Biochemist: How does a small helical protein grip a surface where charged side chains lie among aromatic rings, and burying a charge means stripping away its water? That is the problem posed by this MORN repeat protein from Neisseria.

The target: MKKYILAACALWFAGQALAADFSGNWGYEQELEDGIYGKYFNIKQSPKYIISGEWNEGRSNGPGGSGKVKGYVKRGKLYLSYCSEGDDSWYTHCPKYEKDRGYFVRRNGQLVEYYSLHGKRNAYRKGDVFTRQKEKAADASE

The starting 70-residue minibinder: MLTPEERRAFRKIERYFRENGFSPEEEEEALRLLAAAGSLREAKRALERMFIRFRLPLADLRRMMAEAEA

This is the structural model for those sequences.
């Protein structure tokens, strides 16, 4: 009886480890009443599940923001923190990071956001869905 | 002047902010934008800008507007 339980737990953990690579260039865009909004981040995941990278976001007809991202992966969830590098005030200025209100999971080749409002840890709700972006290296500069 | 349908949608939006875990600051800003809007379209546009400025997920705005317009 206990041997079946241990084997099931081992299989469950193995599945979690295989699904935990969040590296990539991820993006989300939405049409608004008066323009287009985009949010993007390019992240790298180390073998120790440590995340580093950069973010940018903005509107087609308004100010944008950019900066650095850091984070970690735990139990198949990506946790990010952000800081601003420009004149924007989206987050605290680097090197001081501000923790995001949620996490991301990989699902069907996409990066799915889950977030909570105002410290309701047990009330996460599905947020925006980010897709892997094409490499921009093939743009006009190449 | 808002139409009766728009007034009902505005009340649904206000309720959404009260019931879904927004901060007092976020709710107060939303109420101010609604008070200044002359139509549901104007309200939606203002709320879009607010959500971006406050770093609120636009998925939540889409959900809120769908409920308000139902």
């Amino acid at each position: 009886m206990k041997k079946y339980i241990l084997a099931a737990c081992a299989l469950w953990f193995a599945g979690q480890a295989l699904a935990a690579d969040f590296s990539g260039n991820w993006g989300y865009e939405q049409e608004l009443e008066d323009g287009i909004y985009g949010k993007y981040f390019n992240i790298k995941q180390s073998p120790k599940y440590i995340i580093s990278g950069e973010w940018n976001e903005g509107r087609s007809n308004g100010p944008g923001g950019s900066g650095k991202v850091k984070g970690y992966v735990k139990r198949g969830k990506l946790y990010l923190s952000y800081c601003s590098e420009g004149d924007d005030s989206w987050y605290t200025h680097c090197p001081k990071y501000e923790k995001d209100r949620g996490y991301f999971v990989r699902r069907n080749g996409q990066l799915v956001e889950y977030y909570s409002l105002h410290g309701k840890r047990n009330a996460y709700r599905k947020g925006d869905v980010f897709t892997r972006q094409k490499e921009k290296a093939a743009d006009a500069s190449e | 002047m808002l139409t009766p349908e728009e007034r009902r949608a505005f009340r649904k939006i206000e309720r959404y902010f009260r019931e879904n875990g927004f901060s007092p600051e976020e709710e107060e800003e939303a109420l101010r934008l609604l008070a200044a809007a002359g139509s549901l379209r104007e309200a939606k546009r203002a709320l879009e800008r607010m959500f971006i400025r406050f770093r609120l997920p636009l998925a939540d705005l889409r959900r809120m507007m769908a409920e308000a317009e139902a």

Structural biologist: Every structure and outcome here is a model's prediction, with no binding measurements behind it. Each round mutates the template, meaning the best design so far, and is judged against it.

Biochemist: Round one changes the binder's third helix with p.Glu48His and p.Arg49Glu. What happens?

Structural biologist: A large predicted loss. Binder Glu48 hydrogen-bonds to the backbone of target Glu33, and Arg49 forms a salt bridge with target Asp34. Both links vanish: His48 lies against target Leu32, Tyr37 and Arg59, while Glu49 only grazes Arg59. The grip on this acidic loop probably loosens, though either mutation could be responsible.

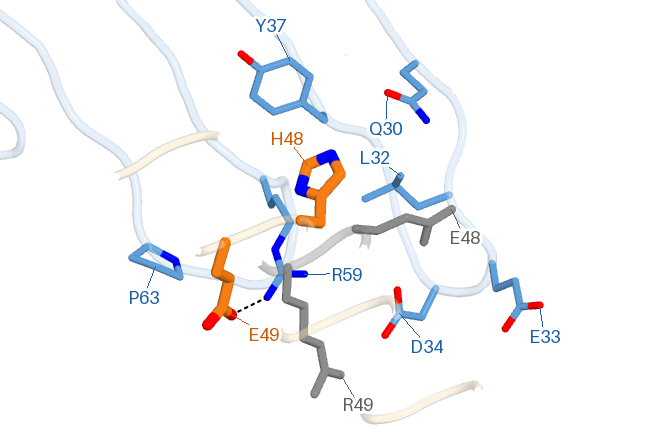
Mutations p.Glu48His and p.Arg49Glu near target Glu33, Asp34 and Arg59, with old side chains gray, new ones orange and target residues blue. Throughout, dashed lines are the polar contacts of just the one model drawn; some don't hold up in repeat predictions, and the text doesn't count them.

Biochemist: What about p.Arg55Gly, in the loop after that helix?

Structural biologist: The predicted effect is strongly negative. Binder Arg55 rests against target Trp90 and Tyr91, hydrogen-bonds to the Trp90 backbone and pairs with Glu98. Glycine has no side chain for any of that, and the model cannot place the variant reliably.

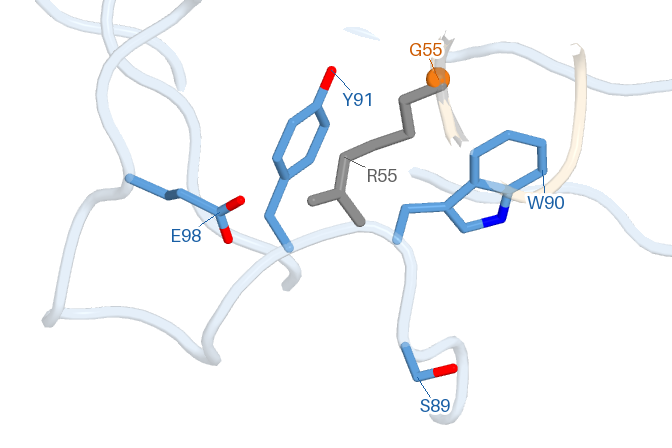
Mutation p.Arg55Gly, overlaid on the template's pose, near target Trp90, Tyr91 and Glu98.

Biochemist: And p.Glu48Val with p.Arg49Lys?

Structural biologist: Far less likely to bind, by the model. Lysine keeps the charge facing target Asp34, but valine's side chain cannot hydrogen-bond to the Glu33 backbone and suits helices poorly. The docking is uncertain, so those are only possible reasons.

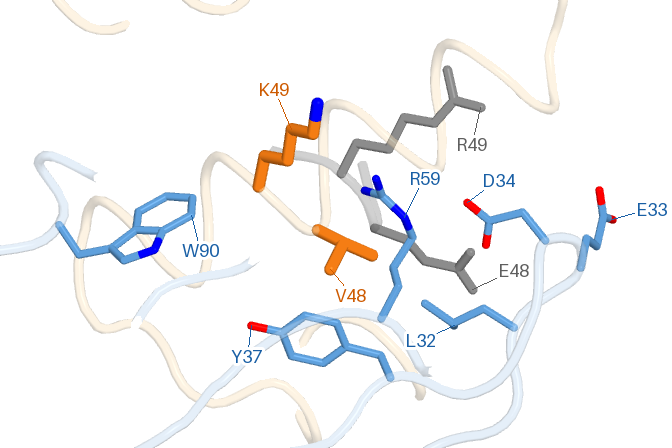
Mutations p.Glu48Val and p.Arg49Lys near target Leu32, Glu33 and Asp34.

Biochemist: How does p.Pro57Leu fare, just before the fourth helix?

Structural biologist: It is expected to hurt badly. Binder Pro57 sits against target Tyr115, and with leucine no dependable arrangement emerges. Both are nonpolar, so proline's compact shape or backbone restraint may be what counts.

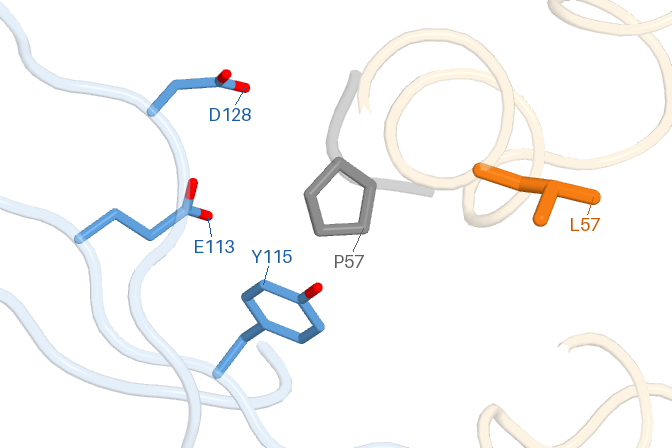
Mutation p.Pro57Leu, overlaid on the template's pose, near target Glu113, Tyr115 and Asp128.

Biochemist: Suppose p.Pro57Phe comes with p.Glu26Arg, in the second helix?

Structural biologist: That gives a large predicted loss, with the binder's placement unresolved. Binder Glu26 only brushes target Arg101 and His118, but arginine there could repel Arg101. Losing proline might also suffice, as the previous round suggests.

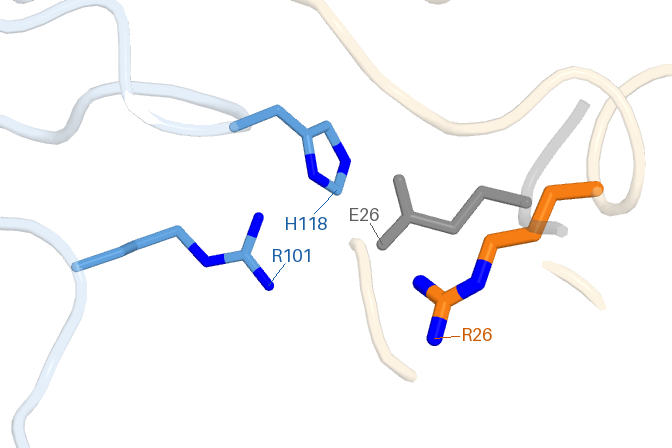
Mutation p.Glu26Arg, overlaid on the template's pose, near target Arg101 and His118.

Biochemist: What does p.Phe22Tyr do in the loop after the first helix?

Structural biologist: The predicted effect is about neutral, so the template stays. Binder Phe22 leans on target Leu117, whereas tyrosine hardly reaches it. Close contact there seems dispensable, at least while the ring remains.

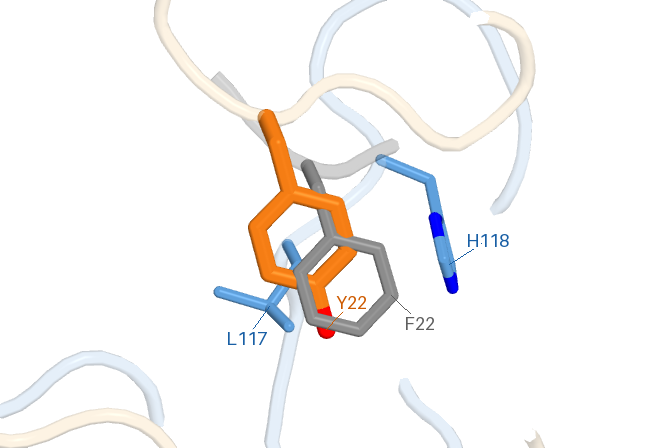
Mutation p.Phe22Tyr beside target Leu117 and His118.

Biochemist: In the fourth helix, what comes of p.Leu58Met with p.Arg62Asn?

Structural biologist: A predicted gain, and both mutations enter the template. Binder Met58 keeps leucine's contacts with target Gln30 and Tyr37 and its backbone hydrogen bond to Asp128, while also reaching Tyr28. Asn62 still hydrogen-bonds to Gln30, but gives up arginine's hydrogen bond to Tyr28 and salt bridge with Asp128. Flexible methionine may fit the aromatic patch better, though neither mutation can be credited alone.

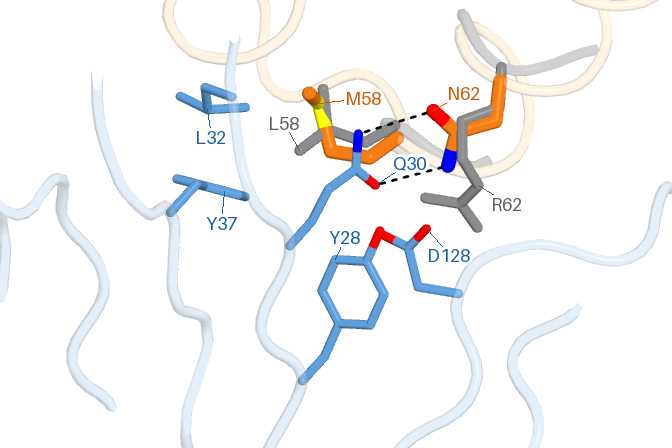
Mutations p.Leu58Met and p.Arg62Asn near target Tyr28, Gln30, Tyr37 and Asp128.

Biochemist: Back in the third helix, what about p.Arg45Tyr?

Structural biologist: It is expected neither to help nor to hurt much, and is not kept. Like arginine, binder Tyr45 lies along target Glu33 and Asp34, and it adds a hydrogen bond to Asp34. Elsewhere, binder Pro24 meets target His118, while the Tyr16 hydrogen bond to target Arg125 and the Phe22 contact with target Leu117 lapse. Position 45 apparently needs no positive charge.

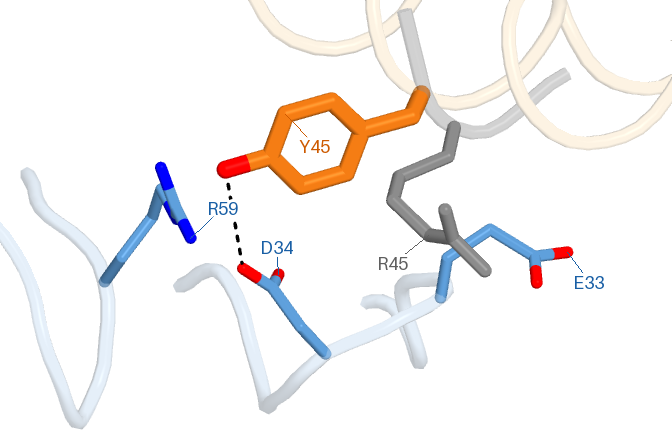
Mutation p.Arg45Tyr beside target Glu33 and Asp34.

Biochemist: And p.Phe22Leu?

Structural biologist: By the model, that variant is much less likely to bind. Leu22 makes no lasting contact, and the binder's Tyr16 and Asn20 lose interactions with target Arg125, as does Ser23 with target His118. Since tyrosine is tolerated, an aromatic ring may hold this loop in shape.

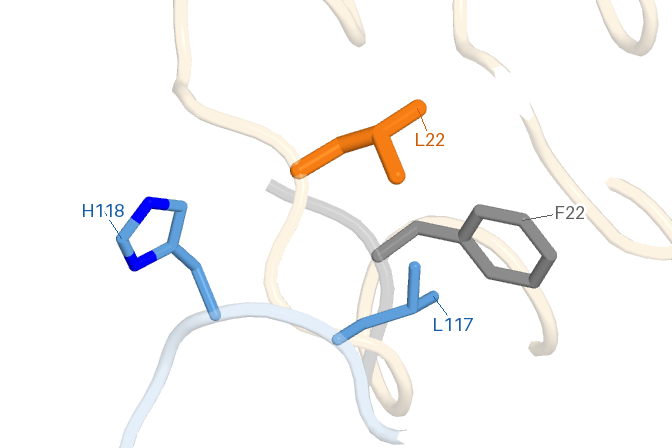
Mutation p.Phe22Leu near target Leu117 and His118.

Biochemist: What happens with p.Arg55Leu?

Structural biologist: The predicted loss is large. Leucine finds target Trp55, Tyr82 and Tyr91, but forfeits arginine's polar links to Trp90 and Glu98. Binder Pro57 gains contact with target Glu113, yet Glu48, Arg49 and Ile52 lose interactions with target Glu33, Asp34 and Trp90, respectively. Hydrophobic contact seems a poor substitute for arginine's charged tip.

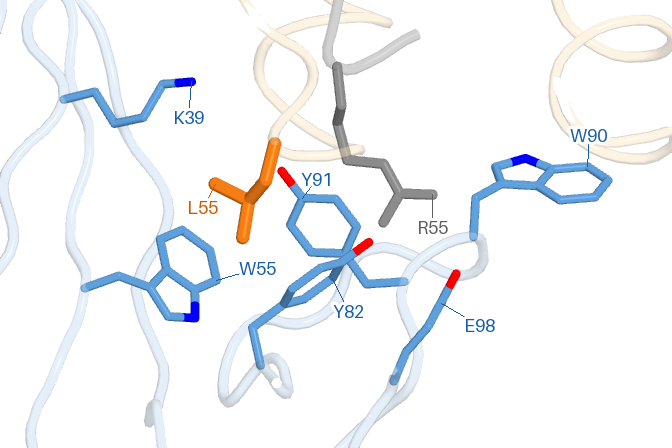
Mutation p.Arg55Leu among target Trp55, Tyr82, Trp90, Tyr91 and Glu98.

Biochemist: How about p.Arg41Asn, in the third helix?

Structural biologist: The predicted effect is sharply negative. Binder Arg41 forms a salt bridge with target Glu33, which short, neutral asparagine cannot reproduce. That may be why the model finds no convincing complex.

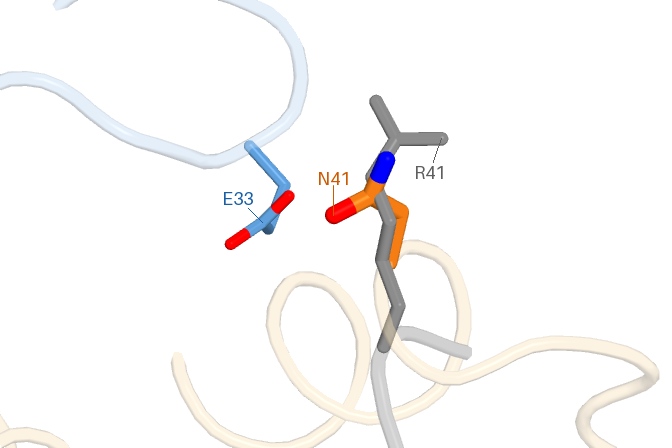
Mutation p.Arg41Asn, overlaid on the template's pose, near target Glu33.

Biochemist: A turn along that helix, what do p.Lys44Ile and p.Arg45Ser do?

Structural biologist: Together they are expected to hurt severely. Binder Lys44 pairs with target Glu33, and Arg45 covers Glu33 and Asp34. The variant has no trustworthy orientation, perhaps because isoleucine lacks the charge or serine the bulk.

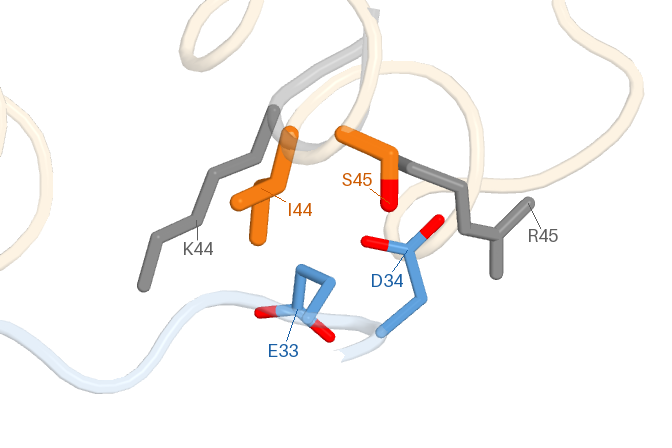
Mutations p.Lys44Ile and p.Arg45Ser, overlaid on the template's pose, near target Glu33 and Asp34.

Biochemist: And p.Lys44Arg with p.Glu48Met?

Structural biologist: A predicted loss, though a less severe one. Despite its charge, binder Arg44 makes no persistent contact, and Arg45 trades its packing against target Glu33 for a salt bridge. Met48 still touches target Leu32 but loses the hydrogen bond to the Glu33 backbone. Removing glutamate from beside the acidic loop might seem favorable, yet these combined mutations show no benefit.

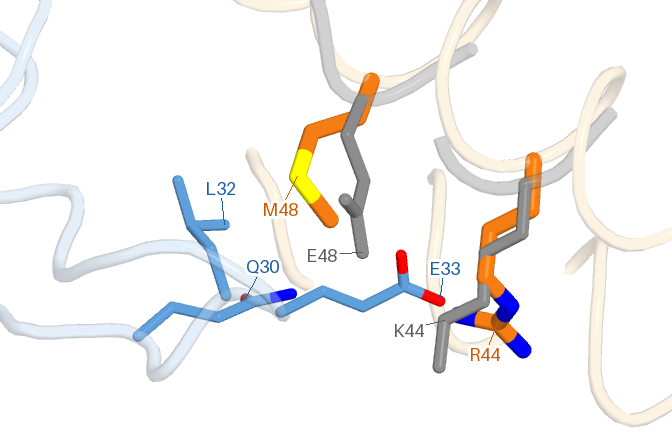
Mutations p.Lys44Arg and p.Glu48Met near target Leu32 and Glu33.

Biochemist: What about p.Leu56Ile, in the loop leading to the fourth helix?

Structural biologist: The binder is more likely to bind, by the model, and this becomes the template. Either side chain merely skims target Arg101 and Leu117, so local contacts don't explain it. Binder Arg63 gains a hydrogen bond to target Tyr115; perhaps isoleucine's branching near the backbone subtly repositions the following helix.

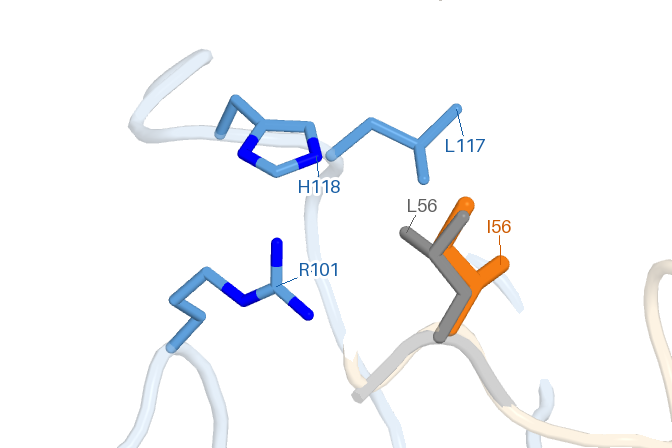
Mutation p.Leu56Ile near target Arg101, Leu117 and His118.

Biochemist: On either side of it, what do p.Arg55Phe and p.Pro57Asp bring?

Structural biologist: A large predicted loss, with no reliable placement. Phenylalanine cannot pair with target Glu98 as binder Arg55 does, and aspartate puts a negative charge where Pro57 meets target Glu113 and Tyr115. Both positions also fare poorly when mutated singly, so either could account for it.

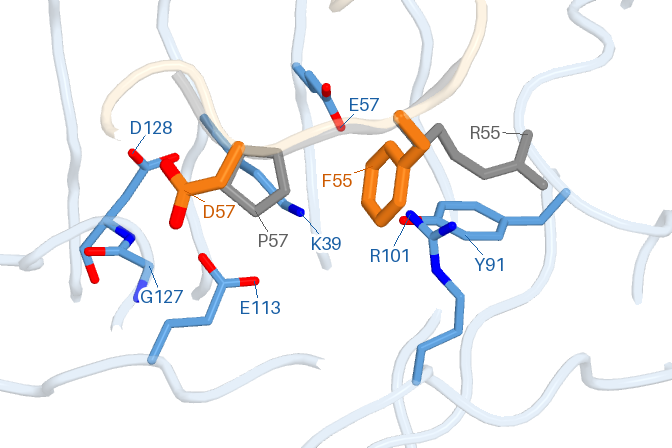
Mutations p.Arg55Phe and p.Pro57Asp, overlaid on the template's pose, near target Tyr91, Arg101 and Glu113.

Biochemist: And p.Asn62Asp, in the fourth helix?

Structural biologist: The prediction is essentially unchanged, and the template keeps asparagine. Both residues hydrogen-bond to target Gln30, so the charge seems unimportant. Farther away, binder Glu26 loses its hydrogen bond to target His118, and Arg49 its packing against target Arg59, at no evident cost.

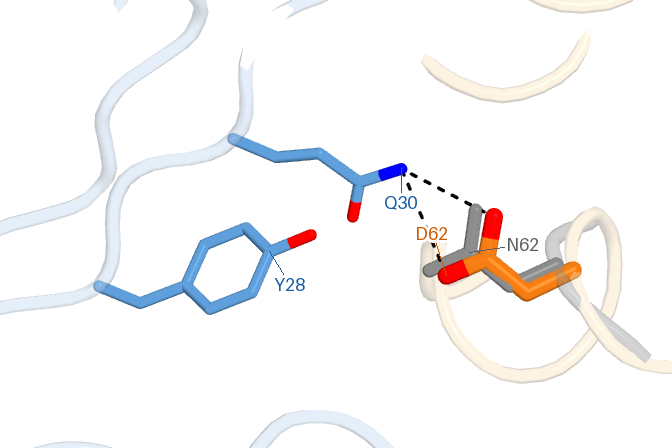
Mutation p.Asn62Asp near target Tyr28 and Gln30.

Biochemist: Which design comes out best overall?

Structural biologist: The one carrying p.Leu56Ile, p.Leu58Met and p.Arg62Asn. By the model, it is far more likely to bind than the starting design, and its interface is predicted with confidence.

Its sequence: MLTPEERRAFRKIERYFRENGFSPEEEEEALRLLAAAGSLREAKRALERMFIRFRIPMADLNRMMAEAEA

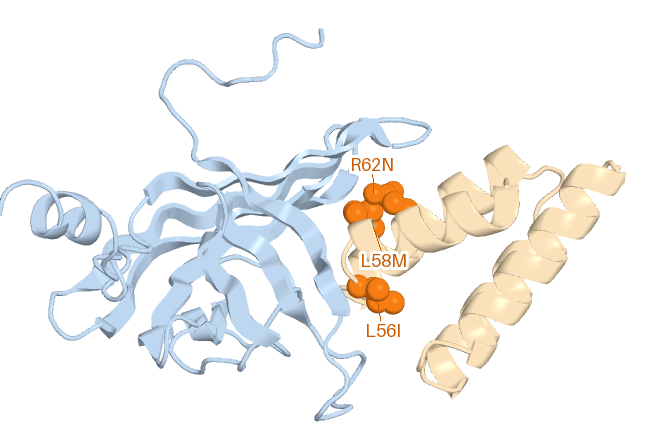
The final complex, with the target pale blue, the binder pale orange and side chains that differ from the start as orange spheres.

Biochemist: So what does this target want from a binder?

Structural biologist: The predictions favor long, basic side chains at binder positions 41, 44 and 49, facing target Glu33 and Asp34, with Glu48 bonding to that loop's backbone and arginine or tyrosine at 45. Support for 44, 48 and 49 comes only from paired mutations. They also favor Arg55 reaching target Trp90, Tyr91 and Glu98, then isoleucine at 56 and proline against target Tyr115. Met58 on target Tyr28 and Tyr37 works alongside a short polar residue at 62 that bonds to target Gln30, and position 22 prefers an aromatic ring.

Binder Ile52 against target Tyr37 and Trp90, and Asp60 paired with target Arg125, also contribute modelled contacts, but are never varied. The predictions argue against removing the charge at 41 or 55, replacing Pro57, putting leucine at 22, or trading polar links to the acidic loop for hydrophobic contact.